# A minibinder against a DUF4259 domain-containing protein

The target was a DUF4259 domain-containing protein from a Deltaproteobacteria bacterium.

Target sequence: MGAWGEGPFDNDRALDWLGDLASAPDLGFIREALALAVGDPDAPEYLDSADAAAAIAAAEIVAALQGYARFPLPDNAVKWLMDHCELPGGPLVPLAREAVTRVLTSSELQELWAESATYEAWKAETEGLLRRLVAP

Starting binder: QSAREELRRLERTGDPQGVELIILLYNYFYEMVEAAGDLSPEEKERALDEFLAKLIRVYYRRHGLAAAQ

Here is the predicted structure of the unmutated complex.
């Protein structure tokens, strides 16, 4: 996966996911990415880096819907939020927190970052996201 | 009071991240409305005011309307 920074949109997968979000009329596409990362607790599967990156991007949109966006945001995220800012992100907050926690603790993305000199920067960014995911 | 007056108040007293999101989305919407060739100046101003009012309502819902009162 191509990445150029520690931020939630500093990688090719997150930007591709946003491109697909552009046509989403509701929270379904966001919910799907989060649910995939959380997985089935009765049949746990390995969370690969692409699905983890998409889940982080989805969680960032949830945080933005709740008023706690991380800046800067890509232009297409801004456009989607402009068109959908009234959608109720609150019900997704628990799922988003669960997905981000899984990415932080048991994902290929975490494993890859843990081998990097900038792991602590990525971890701090992702823990910041978890703190911004505030229930209504 | 007008949505613009309330935004100016929030710029002084509101949560900085929440206010930054309002400004970002409003500016994006402003450019879209300005590019629309089929709206009169009055229709453009109404659309901008209504959208800003919406953004402010969303802000208070998420940043504690009860705390602001």
């Amino acid at each position: 996966m191509g990445a150029w920074g520690e931020g939630p949109f500093d990688n090719d997968r997150a930007l591709d996911w946003l491109g697909d979000l552009a046509s989403a009329p509701d929270l379904g596409f966001i919910r799907e990415a989060l649910a995939l990362a959380v997985g089935d607790p009765d049949a746990p599967e390995y969370l690969d880096s692409a699905d983890a990156a998409a889940a982080i991007a989805a969680a960032e949109i949830v945080a933005a819907l709740q008023g706690y966006a991380r800046f800067p945001l890509p232009d297409n995220a801004v456009k989607w939020l402009m068109d959908h800012c009234e959608l109720p992100g609150g019900p997704l907050v628990p799922l988003a927190r669960e997905a981000v926690t899984r990415v932080l603790t048991s994902s290929e993305l975490q494993e890859l970052w843990a081998e990097s000199a900038t792991y602590e920067a990525w971890k701090a960014e992702t823990e910041g996201l978890l703190r911004r995911l505030v229930a209504p | 009071q007008s949505a613009r007056e309330e935004l100016r108040r929030l710029e002084r007293t509101g949560d900085p991240q929440g206010v930054e999101l309002i400004i970002l989305l409003y500016n994006y919407f402003y450019e879209m409305v300005e590019a629309a060739g089929d709206l009169s100046p009055e229709e453009k101003e109404r659309a901008l005011d209504e959208f800003l009012a919406k953004l402010i309502r969303v802000y208070y819902r998420r940043h504690g309307l009860a705390a602001a009162q």

All structures and outcomes described here were predicted by computation, and none was measured.

## Helix 3 and the target's loops

The first variant, R62→K in the binder's third helix, ranked worse than the starting design. The arginine had hydrogen-bonded to the backbone of target L65 and L87 while resting against L65 and Q66. Lysine kept the packing and the bond to L65 but lost the bond to L87. Both side chains are positive, so the difference may have come from the broad guanidinium group, which can reach separate backbone carbonyls more easily than a single amine can. The starting design remained the baseline.

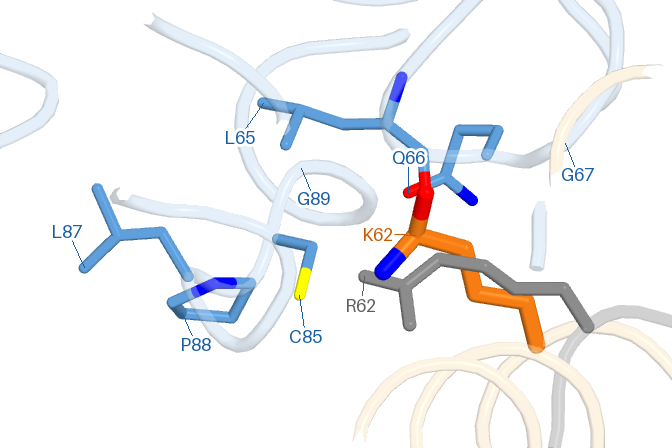
R62→K near target L65, Q66 and L87, with the old side chain in gray, the new one in orange and the target's residues in blue. These views use one predicted model apiece and draw its polar contacts as dashes; some don't hold up in repeat predictions, and the text doesn't count them.

K54→H, two turns earlier on the same helix, was predicted to be very damaging. The lysine had lain against target E86, and with histidine there was no reliable placement of the binder. Histidine is shorter, stiffer and mostly neutral, so it may have been a poor neighbor for the glutamate, although the lysine's contact had been one of packing, with no salt bridge.

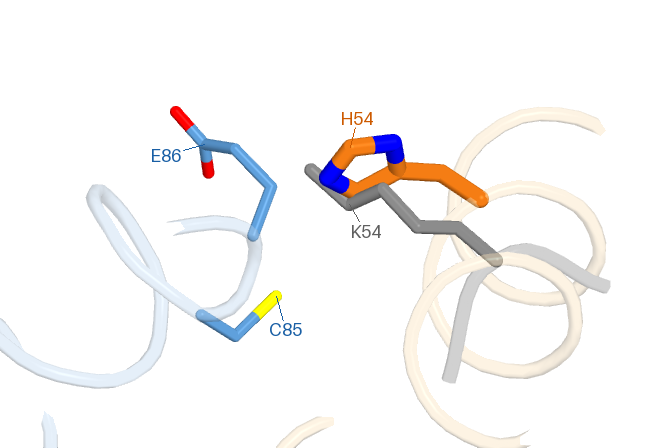
K54→H beside target C85 and E86.

With G18→P in helix 2 and V58→I in helix 3, computed binding went up. The glycine had only grazed target G67, whereas proline packed against G67 and Y68. The valine had touched target E86, and the larger isoleucine reached C85 as well. Binder D15 and Q17 also settled against Y68, with D15 forming a hydrogen bond to it, while binder L25 lost contact with target V78 and R62 stopped packing on L65 and Q66.

Both substitutions added nonpolar surface, and proline may also have steadied the start of its helix, where its ring is easily accommodated. Neither was tried alone, so the credit could not be divided. The pair was carried forward in the new baseline.

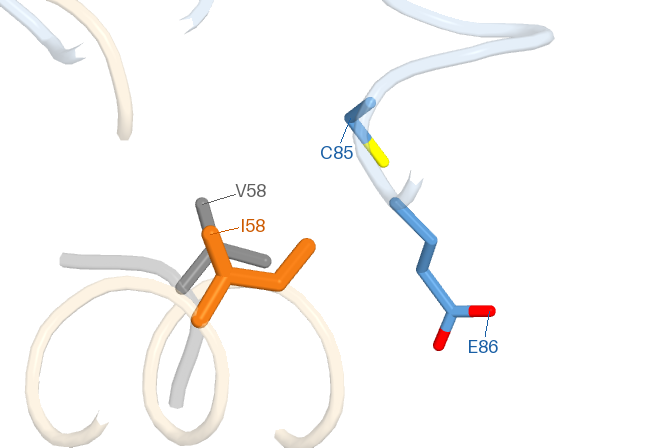
V58→I beside target C85 and E86.

## Helix 2, from target Y68 to K79

Q17→R, near the beginning of helix 2, ranked far worse than the baseline. The glutamine had packed on target Y68, and the arginine variant had no dependable docking position. Target R70 and R132 lay nearby, so repulsion between positive charges was a plausible cause, as was the extra bulk.

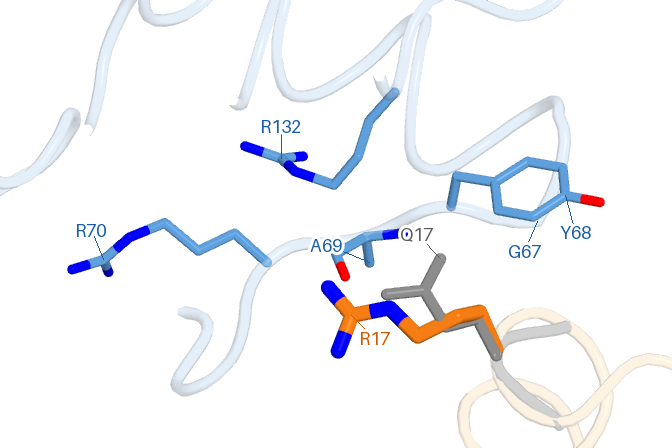
Q17→R, with the variant laid onto the baseline's pose, near target Y68, R70 and R132.

Farther along that helix, M32→E was predicted to be advantageous. The methionine had touched only target M82. Glutamate kept that contact, lay against K79 and formed a salt bridge with it. At this edge of the hydrophobic patch, the carbons of a glutamate could apparently still do the packing while its carboxylate met an opposite charge. E32 joined the baseline.

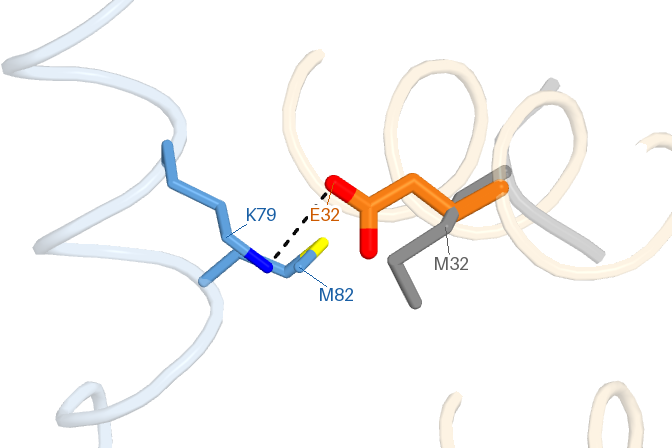
M32→E beside target K79 and M82.

Y28→M, one turn back, was also superior by the score. Methionine packed on the same target residues as tyrosine had: V78, K79 and M82. Elsewhere, binder L25 regained V78 and R62 regained Q66, while R62 gave up its hydrogen bond to L87 and H63 drew away from Y68.

The direct contacts did not explain the gain, but a slimmer, flexible side chain may have let the helix seat more comfortably on the target. The result also showed that the bond to L87 was dispensable in this setting. This variant became the baseline.

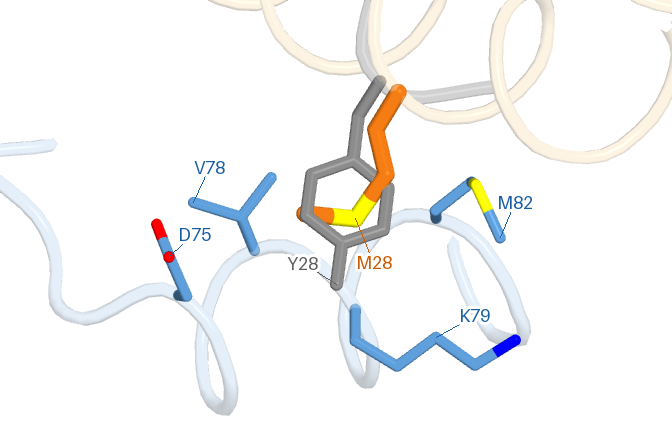
Y28→M among target D75, V78, K79 and M82.

## The binder's N terminus

S2→T ranked worse. Neither serine nor threonine made lasting contact with the target from this loop position. Backbone hydrogen bonds even appeared elsewhere, from binder Q17 to target A69, R62 to L87 and H63 to Q66. The contacts therefore gave no explanation for the decline, and additional hydrogen bonds were evidently no guarantee of a better ranking. The baseline kept S2.

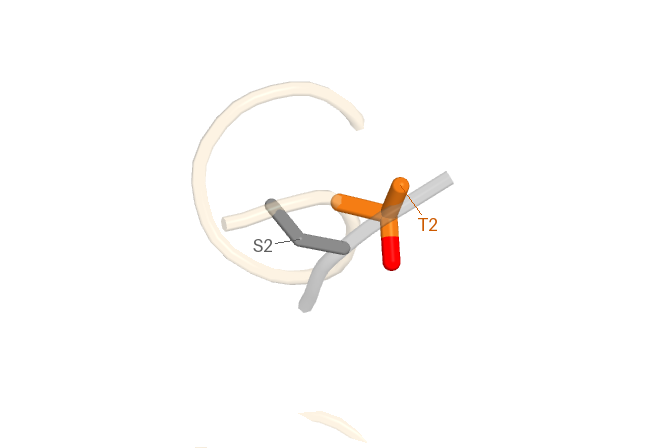
S2→T, with no target residue close enough to be drawn.

## The surface around target G67 and M82

Computed binding went down sharply with L21→V in helix 2. The leucine had nestled among target A64, G67, A69 and F71, and with valine the complex could not be modelled with confidence. The small alanines and glycine left room for a protruding nonpolar side chain. Valine, a carbon shorter and branched next to the backbone, probably could not fill that space, and it is also less at home in a helix.

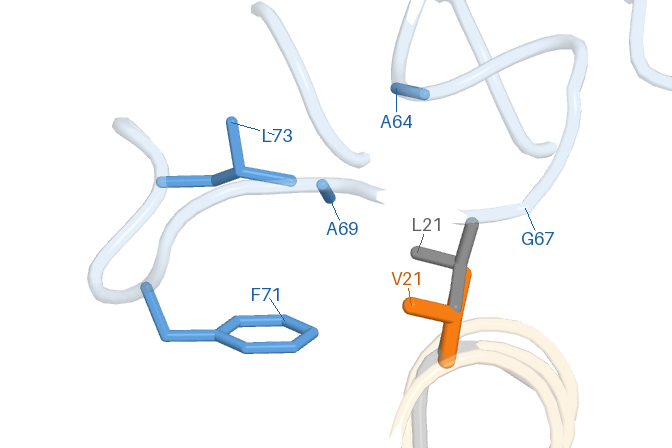
L21→V, overlaid on the baseline's pose, among target A64, G67, A69 and F71.

The combination of P18→Q and R62→L was predicted to be very harmful. Proline had packed on target G67 and Y68, while arginine had bonded to the backbone of L65 and leaned on Q66. The variant gave no trustworthy pose in which to examine the replacements. Glutamine lacks the compact, rigid ring of proline, and a leucine side chain cannot donate a hydrogen bond. Either loss, or both, could have been responsible.

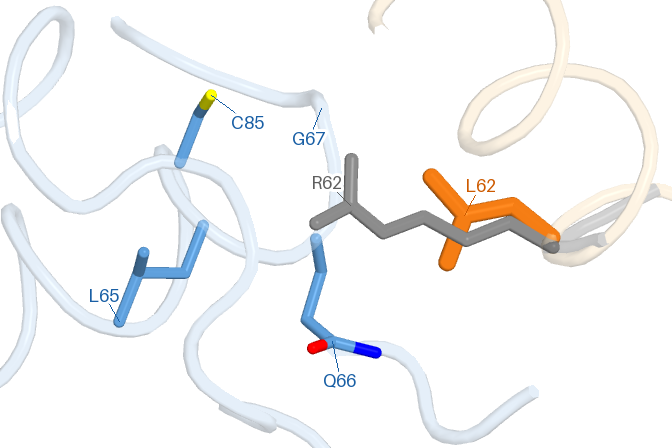
R62→L, with the variant superimposed on the baseline's pose, near target L65, Q66 and G67.

L21→K together with L25→R was far inferior by the score. These leucines sat on successive turns of helix 2, L21 against target A64, G67, A69 and F71, and L25 against V78, L81 and M82. Once both were replaced, the binder had no convincing position on the target. Burying positive charges against such a nonpolar surface would be costly, which was the likely reason, though the share of each substitution was unknown.

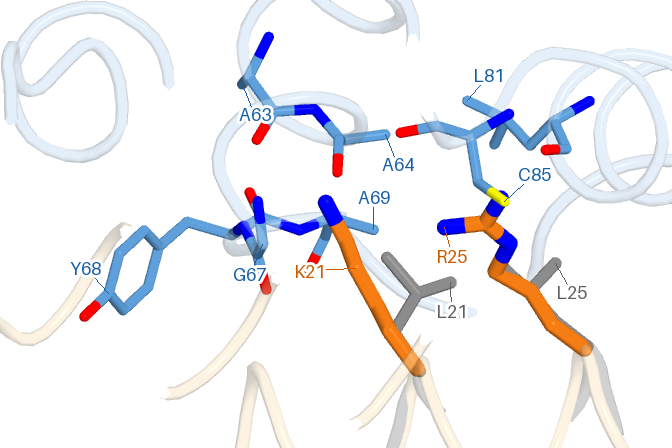
L21→K and L25→R, placed on the baseline's pose, near target A64, G67, A69 and L81.

M28→N ranked much worse than the baseline. Methionine had lain across target V78, K79 and M82, but the asparagine variant docked differently, with N28 bonded to the backbone of G67 and A69 and packed on F71. Those contacts belonged to another arrangement of the complex and did not add to the original one. A short polar side chain presumably could not cover the patch that both tyrosine and methionine had covered.

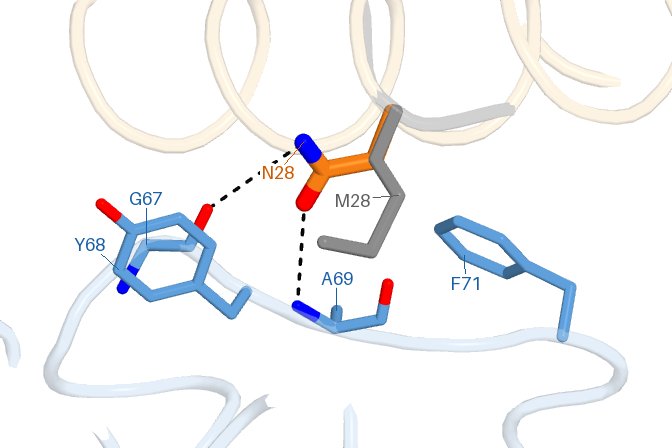
M28→N near target G67, A69 and F71, with the old binder laid onto the new pose.

## Around target Y68 and the binder's outer positions

N27→E in helix 2 with H63→R in helix 3 was predicted to be harmless, ranking about level with the baseline. Position 27 had no persistent target contact with either side chain. H63 had only brushed target Y68, and the longer arginine formed a hydrogen bond to it. A bond at the rim has to compete with water, which may be why it brought no evident benefit. Neither substitution was kept.

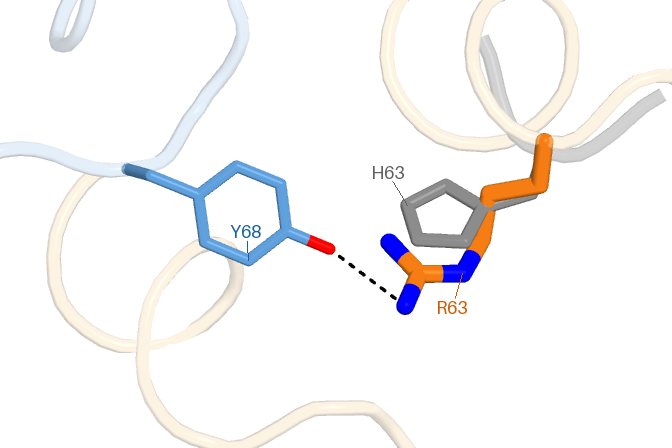
H63→R beside target Y68.

When D15→W was paired with M28→T, computed binding fell steeply. D15, in the loop before helix 2, had packed on target Y68 and hydrogen-bonded to it, whereas tryptophan found no stable contact. T28 still touched target V78 and M82 but no longer reached K79. The binder shifted, separating its Q17 from Y68 and its P18 and L21 from G67.

The shorter side chain at 28 fitted the pattern seen with asparagine, but the loss of the aspartate could have mattered just as much.

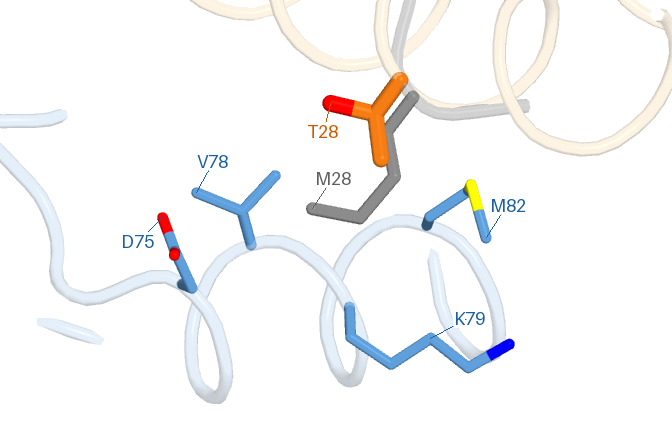
M28→T among target D75, V78, K79 and M82.

S2→T combined with D49→E in helix 3 was predicted to be tolerated, leaving the ranking essentially unchanged. Neither position engaged the target steadily, before or after. S2→T alone had ranked worse, but the contacts did not show whether E49 compensated for it or whether the prediction simply varied. The baseline stayed as it was.

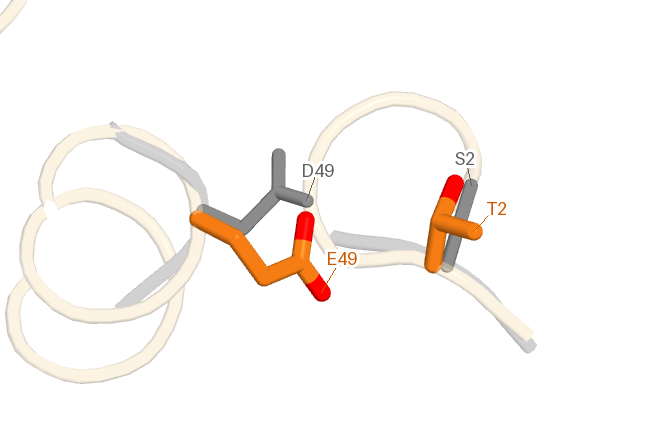
S2→T and D49→E, with no target residue near enough to be shown.

## Helix 3 against target M82 to E86

K54→R ranked far worse, even though it preserved the charge. Lysine had packed on target E86, while arginine held no steady contact with the target. The pose moved, binder P18 left target G67, and R62 lost both its bond to L65 and its contact with Q66. Taken with the histidine result, this suggested that positive charge alone was insufficient and that the slender shape of lysine mattered.

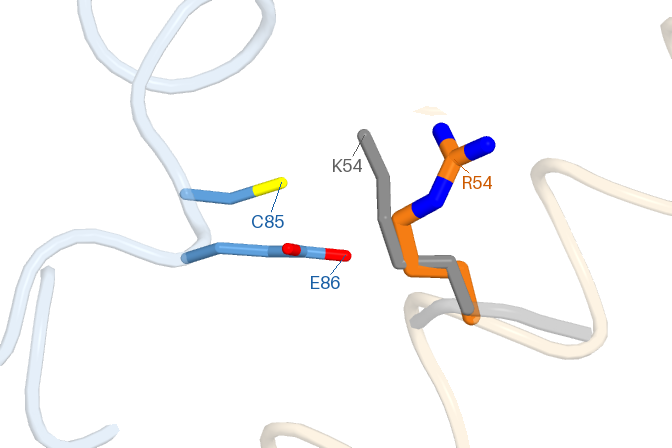
K54→R beside target C85 and E86.

F51→W was predicted to be strongly damaging. Phenylalanine had packed on target M82, and tryptophan touched both M82 and C85. However, binder L55 lost C85, L21 lost A64 and L25 lost V78. The larger ring seemed to have gained its own contact by propping neighboring residues away from the target, and it was not retained.

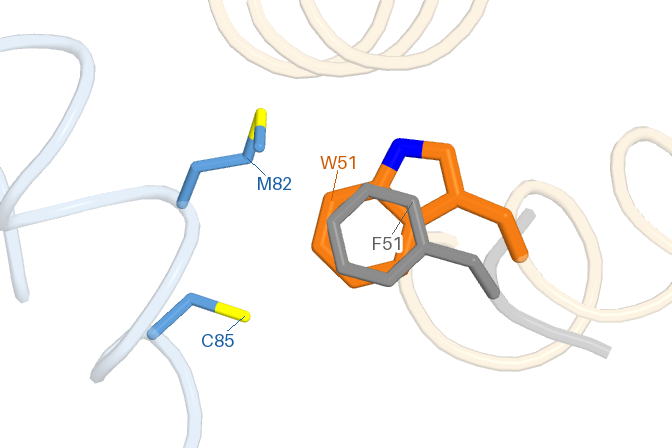
F51→W against target M82 and C85.

## The interface as a whole

The best design was the baseline reached with Y28→M, which carried G18→P, Y28→M, M32→E and V58→I. It ranked far better than the starting design, and its interface was predicted with confidence.

Final binder: QSAREELRRLERTGDPQPVELIILLYNMFYEEVEAAGDLSPEEKERALDEFLAKLIRIYYRRHGLAAAQ

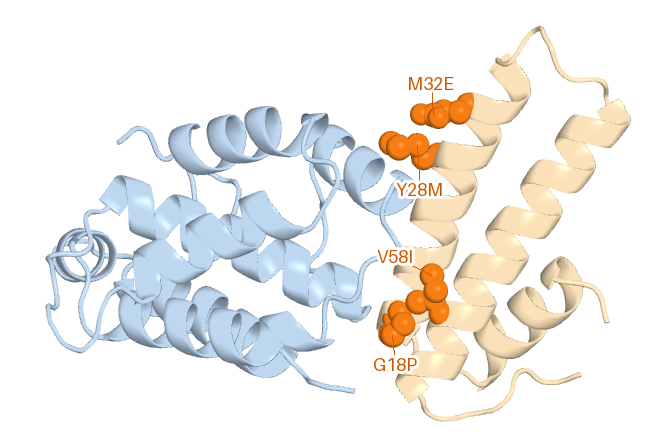
The final complex, with the target in pale blue, the binder in pale orange and the side chains that differ from the start as orange spheres.

The predictions favored a nonpolar face on helix 2, fitted closely to the target from A64 and F71 across to V78, L81 and M82. Binder L21, L24, L25, M28 and F29 supplied that face, with F51, L55 and I58 of helix 3 covering target M82 and C85. Position 21 preferred the reach of leucine to valine, position 28 did best with long, flexible methionine, and position 51 preferred phenylalanine to tryptophan.

Around that core, the favored design placed D15, Q17 and P18 against the target's G67–Y68 loop, with P18 and I58 supported only as a pair. It had a glutamate at 32 to meet target K79, although the like charge of target D83 lay close by. It also kept lysine at 54 against E86 and arginine at 62 to bond with the backbone of L65, and exchanging either for the other basic residue ranked worse.

The predictions argued against charges at 21 and 25 together, short polar side chains at 28, arginine at 17 and extra bulk at 51. Added hydrogen bonds at the rim and substitutions away from the target brought no predicted gain. What they favored was side chains that suited their own patch while leaving the rest of the binder seated.